The target is a putative toxin-antitoxin system toxin component of the PIN family, from unclassified Armatimonadota.

Target sequence, possibly one domain of the protein: MNVVLDTNTIVSAIGWDGPPRRVLLALRVGRHALITSPDLLGELTAVLRYPRLHPIAGHPLLAEVLAWIHRPEHLVYPLEHVDVIRADPADNMVLEAAIAGKADAIVSGDQHLLALKQFRGIPVMAAAAFASAHL

Starting nanobody, numbered sequentially like the target: QVQLQESGGGLVQAGGSLRLSCAASGSLLSFISVGWYRQAPGKQRELVAHSVGDVGAEYADSVKGRFTISRDNAKNTVYLQMNSLKPEDTAVYYCNAFRLRSASSPTDYWGQGTQVTVSS

Co-folded model of the target and the binder:
Amino acid sequence: MNVVLDTNTIVSAIGWDGPPRRVLLALRVGRHALITSPDLLGELTAVLRYPRLHPIAGHPLLAEVLAWIHRPEHLVYPLEHVDVIRADPADNMVLEAAIAGKADAIVSGDQHLLALKQFRGIPVMAAAAFASAHL
Amino acid sequence: QVQLQESGGGLVQAGGSLRLSCAASGSLLSFISVGWYRQAPGKQRELVAHSVGDVGAEYADSVKGRFTISRDNAKNTVYLQMNSLKPEDTAVYYCNAFRLRSASSPTDYWGQGTQVTVSS
Repeated sequence: MNVVLDTNTIVSAIGWDGPPRRVLLALRVGRHALITSPDLLGELTAVLRYPRLHPIAGHPLLAEVLAWIHRPEHLVYPLEHVDVIRADPADNMVLEAAIAGKADAIVSGDQHLLALKQFRGIPVMAAAAFASAHL
Repeated sequence: QVQLQESGGGLVQAGGSLRLSCAASGSLLSFISVGWYRQAPGKQRELVAHSVGDVGAEYADSVKGRFTISRDNAKNTVYLQMNSLKPEDTAVYYCNAFRLRSASSPTDYWGQGTQVTVSS
């Protein structure tokens, strides 16, 4: 499956042992394909520089995950802009990557994204639900 | 819109203990960091403690060894156990939750605060 992860899911996978980590590691070993974009990578990079996330900067998984996520085979370049999530406009970058990558699933814990249930036939689900259904 | 509500503040004698609670209206797992700040009269708001993932908590030097942050994700509640309280700990204590994605940019959510007063 072609899968988009939102930034919160990636950071949670680095910082917590739980369903987000299970999903990320399954993608890393090739069970599913990661889709990401320059906008999503830029957000991840910016977020990891916040002083409040300093304890995550020392996590042993961080360097490994960053190297893997930045591989060019994961990148798509969205051409279509959408304005579906008005309460959190930055969440539209997740939807834009999903369109460009022809995603089969969007994995997110964000309430605005999850409330969609699906977007243009692409299911939106939490990491625990993805792990239960596809791992 | 996330709502944070603090409780557990009050008046306590020096050397005493209090436990602050912060109830969130949504899942704590949607936040990268949850924590506590305080503001004494005439001072700037300062970090007391925050909890980030499964790798750590950070504490202000003035509270290390005396305060402990914890969370109960099932109850969407963050706690601050405050032991060996000193008059210098007198402040309004604010719950904070930090989220990576929201309506504009990385967003802080703040409670309304709970007063802690430590008498000598």

All structures and binding changes here are computed predictions, not measurements.

## Mutant 1

What happens when the binder's CDR3 takes two swaps, F to Y at position 98 and D to T at position 108? The starting design, our current lead, has no reliably modelled placement, so neither residue has known contacts.

Result: The pair is computed to be unfavorable. The placement stays uncertain, and neither swap can be singled out.

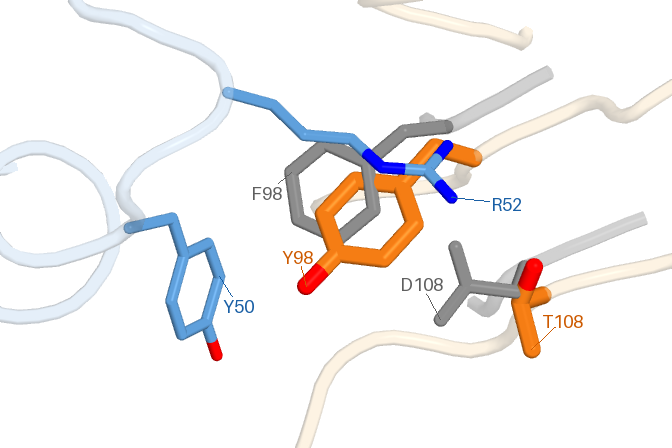
F to Y at position 98 and D to T at position 108 with target Y50 and R52 (old side chains gray, new orange, target blue). The close-ups each come from a single predicted structure, whose polar contacts are dashed; a bond that most other predictions lack is treated as absent in the text.

## Mutant 2

How does G to V at position 53, in CDR2, fare? The glycine has no established partner.

Result: This is a predicted loss. Valine may restrict the loop, but there is no dependable structure to check against.

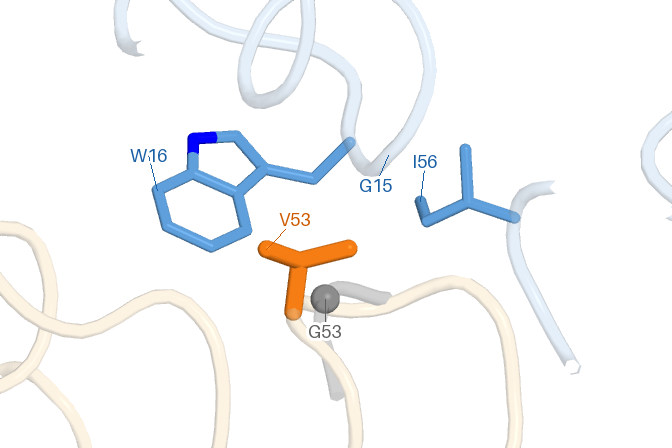
G to V at position 53, with target G15, W16 and I56.

## Mutant 3

What does E to W at position 58 do? This CDR2 acid also has no assignable contacts.

Result: The mutant underperforms in silico. Its position on the target remains unresolved, leaving the loss unexplained.

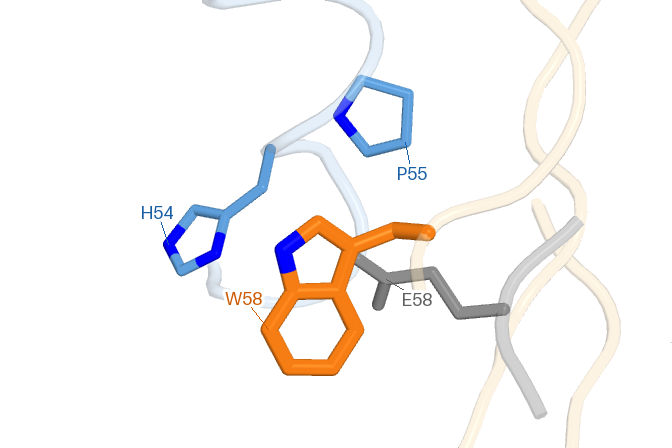
E to W at position 58, with target H54 and P55.

## Mutant 4

What about I to L at position 32 in CDR1, together with H to Y at position 50 in CDR2? Neither original residue can be placed on the target.

Result: The predicted effect is negative. No trustworthy interface emerges to show which swap matters.

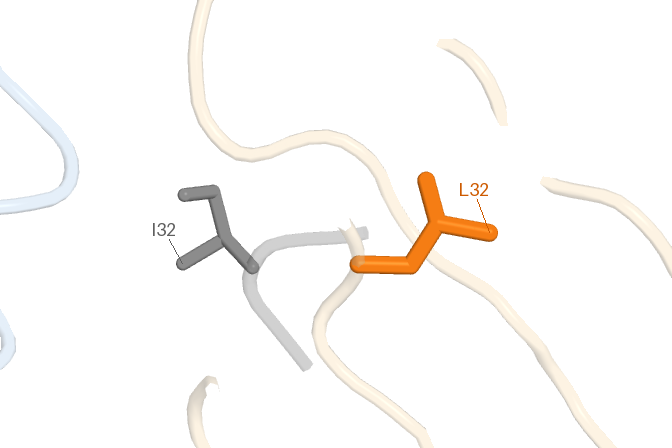
I to L at position 32, with no target residue near enough to draw.

## Mutant 5

What follows from N to Q at position 96, which lengthens an amide at the base of CDR3? The asparagine has no known partner.

Result: A predicted gain makes this the current lead. The model now settles on a placement, with binder Q96 grazing target R52. So light a contact hardly explains the gain, which may come through the loop's shape.

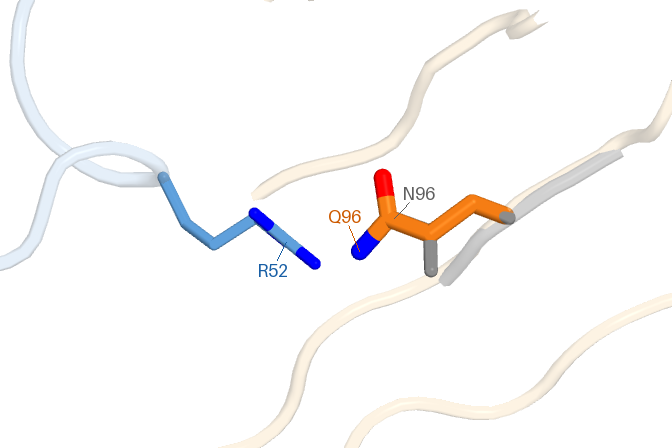
N to Q at position 96, with target R52.

## Mutant 6

How does G to M at position 53 fare? In the current lead, this glycine brushes target G15 and W16.

Result: The predicted loss is large, and the binder can no longer be placed reliably. A long side chain may be hard to accommodate in this particular design.

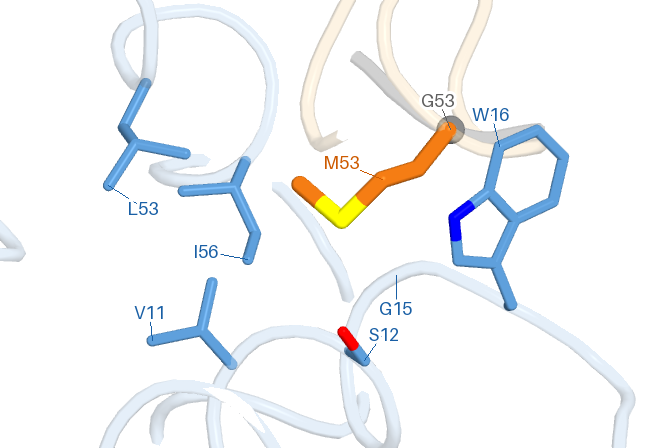
G to M at position 53, with target V11, G15 and W16.

## Mutant 7

What is the effect of D to Y at position 108? The CDR3 aspartate forms a salt bridge with target R52.

Result: The swap is computed to be strongly unfavorable, and the placement becomes uncertain. Neutral tyrosine cannot replace the charge pairing, which probably helps anchor the loop.

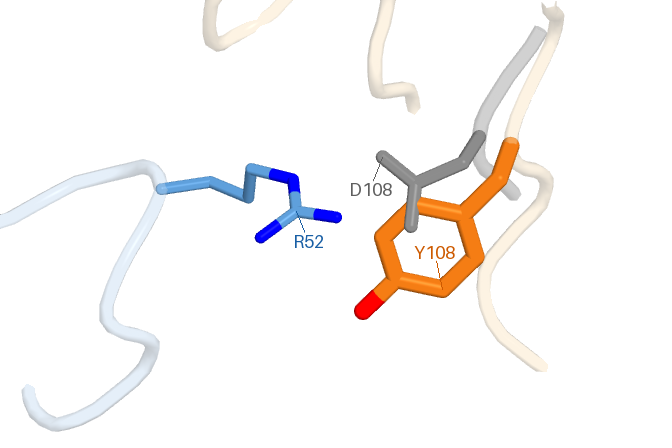
D to Y at position 108, overlaid on the earlier complex with target R52.

## Mutant 8

What happens with E to I at position 58 plus R to N at position 101? Binder E58 rests against target H54 and hydrogen-bonds to it, while binder R101 skims target D110 and H112.

Result: The mutant underperforms badly in silico, with no dependable interface. Isoleucine cannot make the side-chain hydrogen bond, and asparagine removes a positive charge near an acid. Either could be responsible.

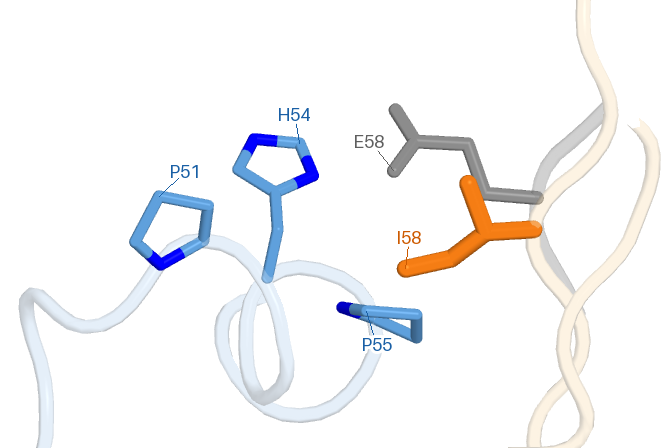
E to I at position 58, overlaid on the earlier complex with target P51, H54 and P55.

## Mutant 9

How does S to K at position 102 play out? This CDR3 serine hydrogen-bonds to target D88.

Result: The predicted effect is strongly negative, and the model loses its settled placement. Although lysine could pair with an acid, it is probably too long for a spot that suits a small hydroxyl.

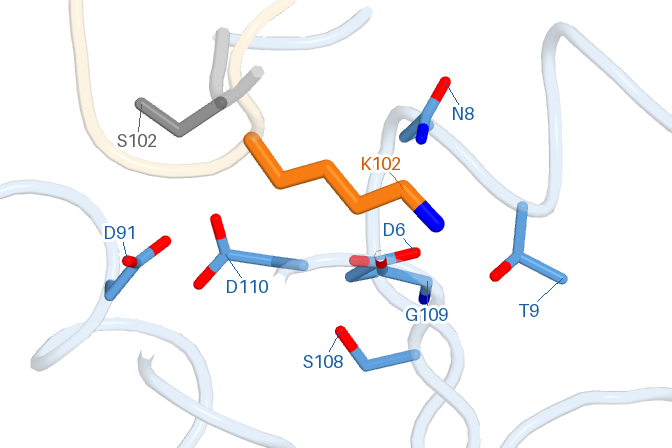
S to K at position 102, overlaid on the earlier complex with target D6, N8, D91 and D110.

## Mutant 10

What if G to M at position 53 comes with R to E at position 99? Binder G53 lightly meets target G15 and W16, and R99, in CDR3, has no persistent partner.

Result: The pair outperforms in silico and becomes the current lead. Binder M53 lies against target V11, G15 and W16, a surface suited to a flexible hydrophobic chain, and binder S105 gains a hydrogen bond to target D88. Binder S33 loses its bond to the backbone of target R52, while binder H50 and V52 leave target P55 and I56, respectively.

Methionine alone was a large predicted loss, so E99 makes the difference in its presence. It has no lasting target contact either, and may act through charge or loop shape. Whether it would help alone is untested.

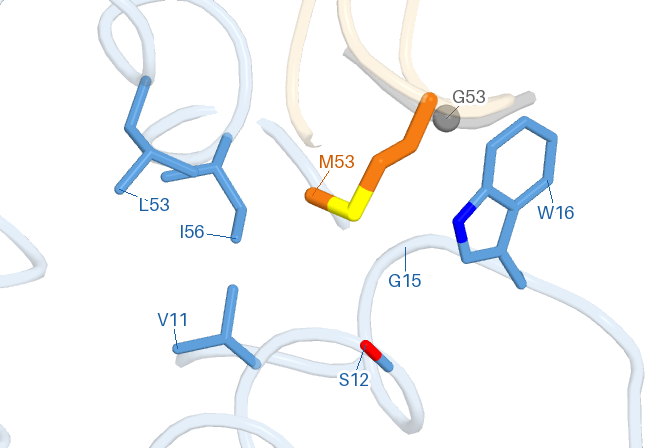
G to M at position 53, with target V11, G15 and W16.

## Mutant 11

What does L to N at position 100 do? The CDR3 leucine sits against target V47 and Y50, and its backbone hydrogen-bonds to target N8.

Result: This swap is computed to be unfavorable. Asparagine keeps the backbone bond and the V47 contact but loses Y50. A polar amide likely covers this hydrophobic patch less well.

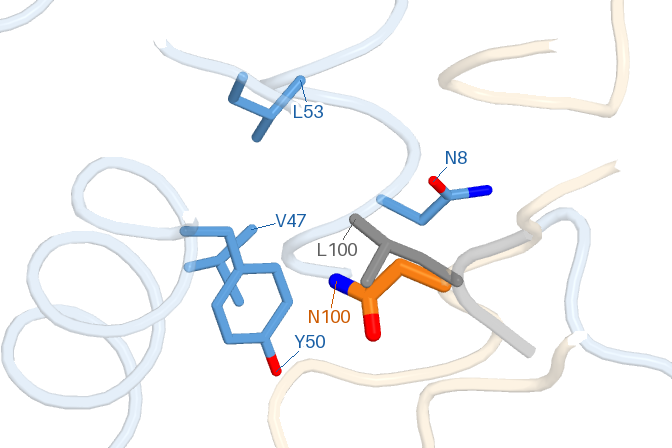
L to N at position 100, with target N8, V47, Y50 and L53.

## Mutant 12

How does P to E at position 106 fare? The CDR3 proline leans on target Y50.

Result: A large predicted loss follows, leaving the placement in doubt. Proline stiffens a loop and offers a nonpolar face to an aromatic ring, and glutamate probably fails at both.

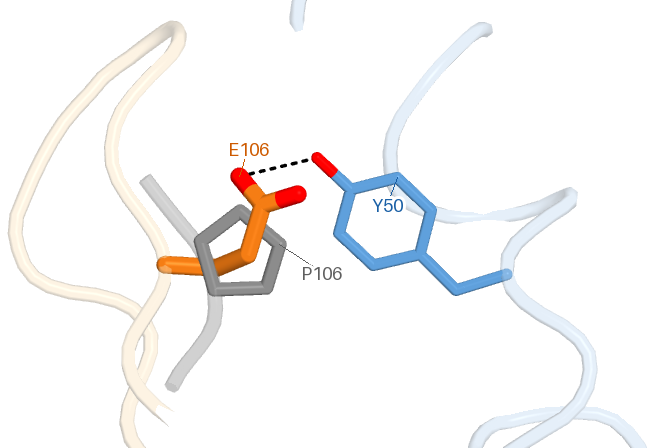
P to E at position 106, with target Y50.

## Mutant 13

What comes of Q to L at position 96? The glutamine makes only glancing contact with target R52.

Result: The mutant underperforms in silico. Leucine presses more fully against R52, but binder S105 loses its hydrogen bond to target D88. The closer contact may come at the cost of shifting CDR3.

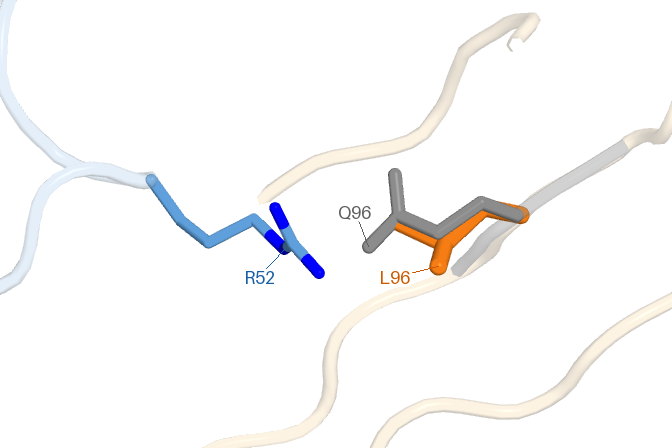
Q to L at position 96, with target R52.

## Mutant 14

What is the effect of F to Y at position 31? This CDR1 phenylalanine only just reaches target W16.

Result: The added hydroxyl is computed to be strongly unfavorable, and no reliable placement remains. The faint original contact does not account for this, so the ring may have a structural role within the binder.

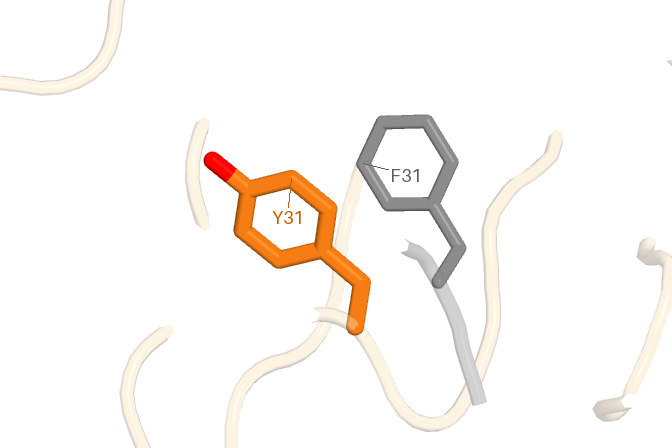
F to Y at position 31, with no target residue near enough to draw.

## Mutant 15

How does F to Y at position 98 fare as a single swap? The phenylalanine now nestles against target Y50 and R52.

Result: The predicted effect is negative. Tyrosine keeps R52, but both it and binder P106 lose target Y50, while binder N73 picks up target W16. The hydroxyl seems to disturb the nonpolar cluster around Y50.

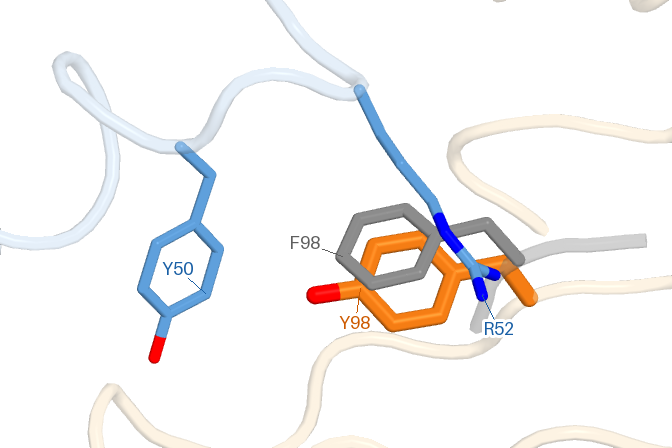
F to Y at position 98, with target Y50 and R52.

## Mutant 16

What happens with L to T at position 29? The CDR1 leucine rests on target W16.

Result: The predicted gain is large, and this becomes the current lead. Threonine keeps the W16 contact. Elsewhere, binder R101 forms a salt bridge with target D110, and binder A103 meets target A46. Three contacts go: binder V52 with target L53, binder L100's backbone bond to target N8, and binder S102's bond to target D88. The smaller residue may let the whole nanobody seat differently.

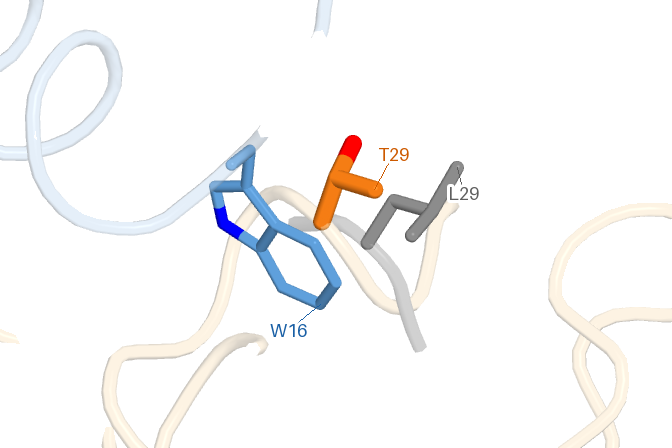
L to T at position 29, with target W16.

## Mutant 17

What does Q to N at position 96, restoring the starting residue, do now? The glutamine still grazes target R52.

Result: The mutant outperforms in silico and takes over as the current lead. Asparagine touches R52 just as lightly, while binder T29 gains a backbone hydrogen bond to target W16. Since the opposite swap was favored earlier, the preferred amide length apparently depends on the rest of the binder.

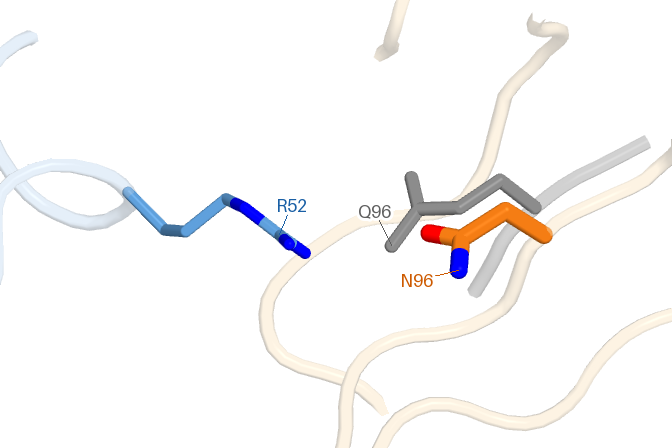
Q to N at position 96, with target R52.

## Mutant 18

How does F to L at position 31 fare? The phenylalanine remains at the fringe of target W16.

Result: This is a predicted loss, so the current lead stands. Leucine makes the same faint contact, which leaves the difference unexplained. With tyrosine also disfavored, the binder's own structure may need a large, nonpolar ring here.

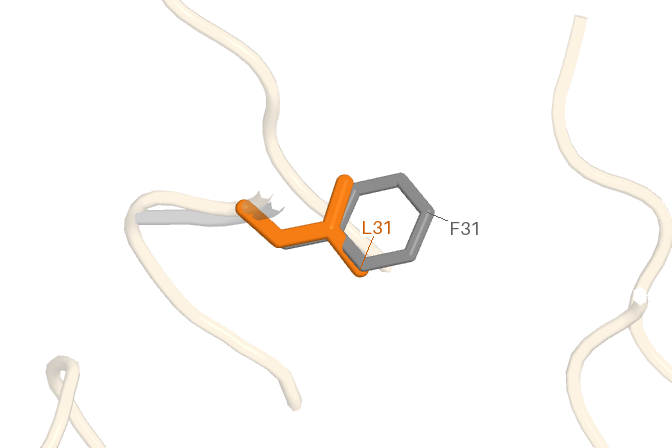
F to L at position 31, with no target residue near enough to draw.

## The resulting design

Mutant 17 is the best overall, a large predicted gain over the start with a confidently modelled interface. It carries L to T at position 29, G to M at position 53 and R to E at position 99.

Its sequence: QVQLQESGGGLVQAGGSLRLSCAASGSLTSFISVGWYRQAPGKQRELVAHSVMDVGAEYADSVKGRFTISRDNAKNTVYLQMNSLKPEDTAVYYCNAFELRSASSPTDYWGQGTQVTVSS

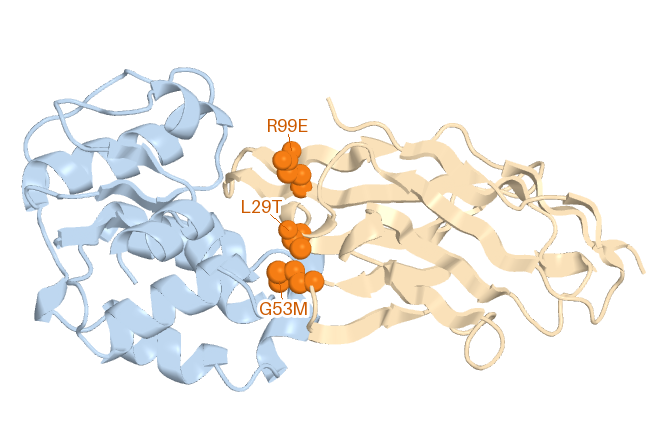
The whole complex, with the target pale blue, the binder pale orange and side chains that differ from the start as orange spheres.

## What this target wants

The predictions favor nonpolar cover on two patches. Around target W16, binder M53 also reaches target V11 and G15, while small T29 is preferred to leucine. Around target Y50, binder F98, L100 and P106 supply a ring, an aliphatic chain and a rigid turn. Binder V52, V55 and E58 extend the interface over target P55.

Polar partners complete the modelled site: acidic binder D108 for target R52, basic binder R101 for target D110, and small binder S102 for target D88. Binder backbone groups also bond to target N8, G15, W16, E43 and Y50.

The predictions disfavor more polar residues at binder positions 98, 100 and 106, lysine at 102, tyrosine at 108, and tyrosine or leucine at 31. They favor M53 together with E99 but not alone, and either amide at position 96 depending on the background, so a swap is best judged again whenever the rest of the binder changes.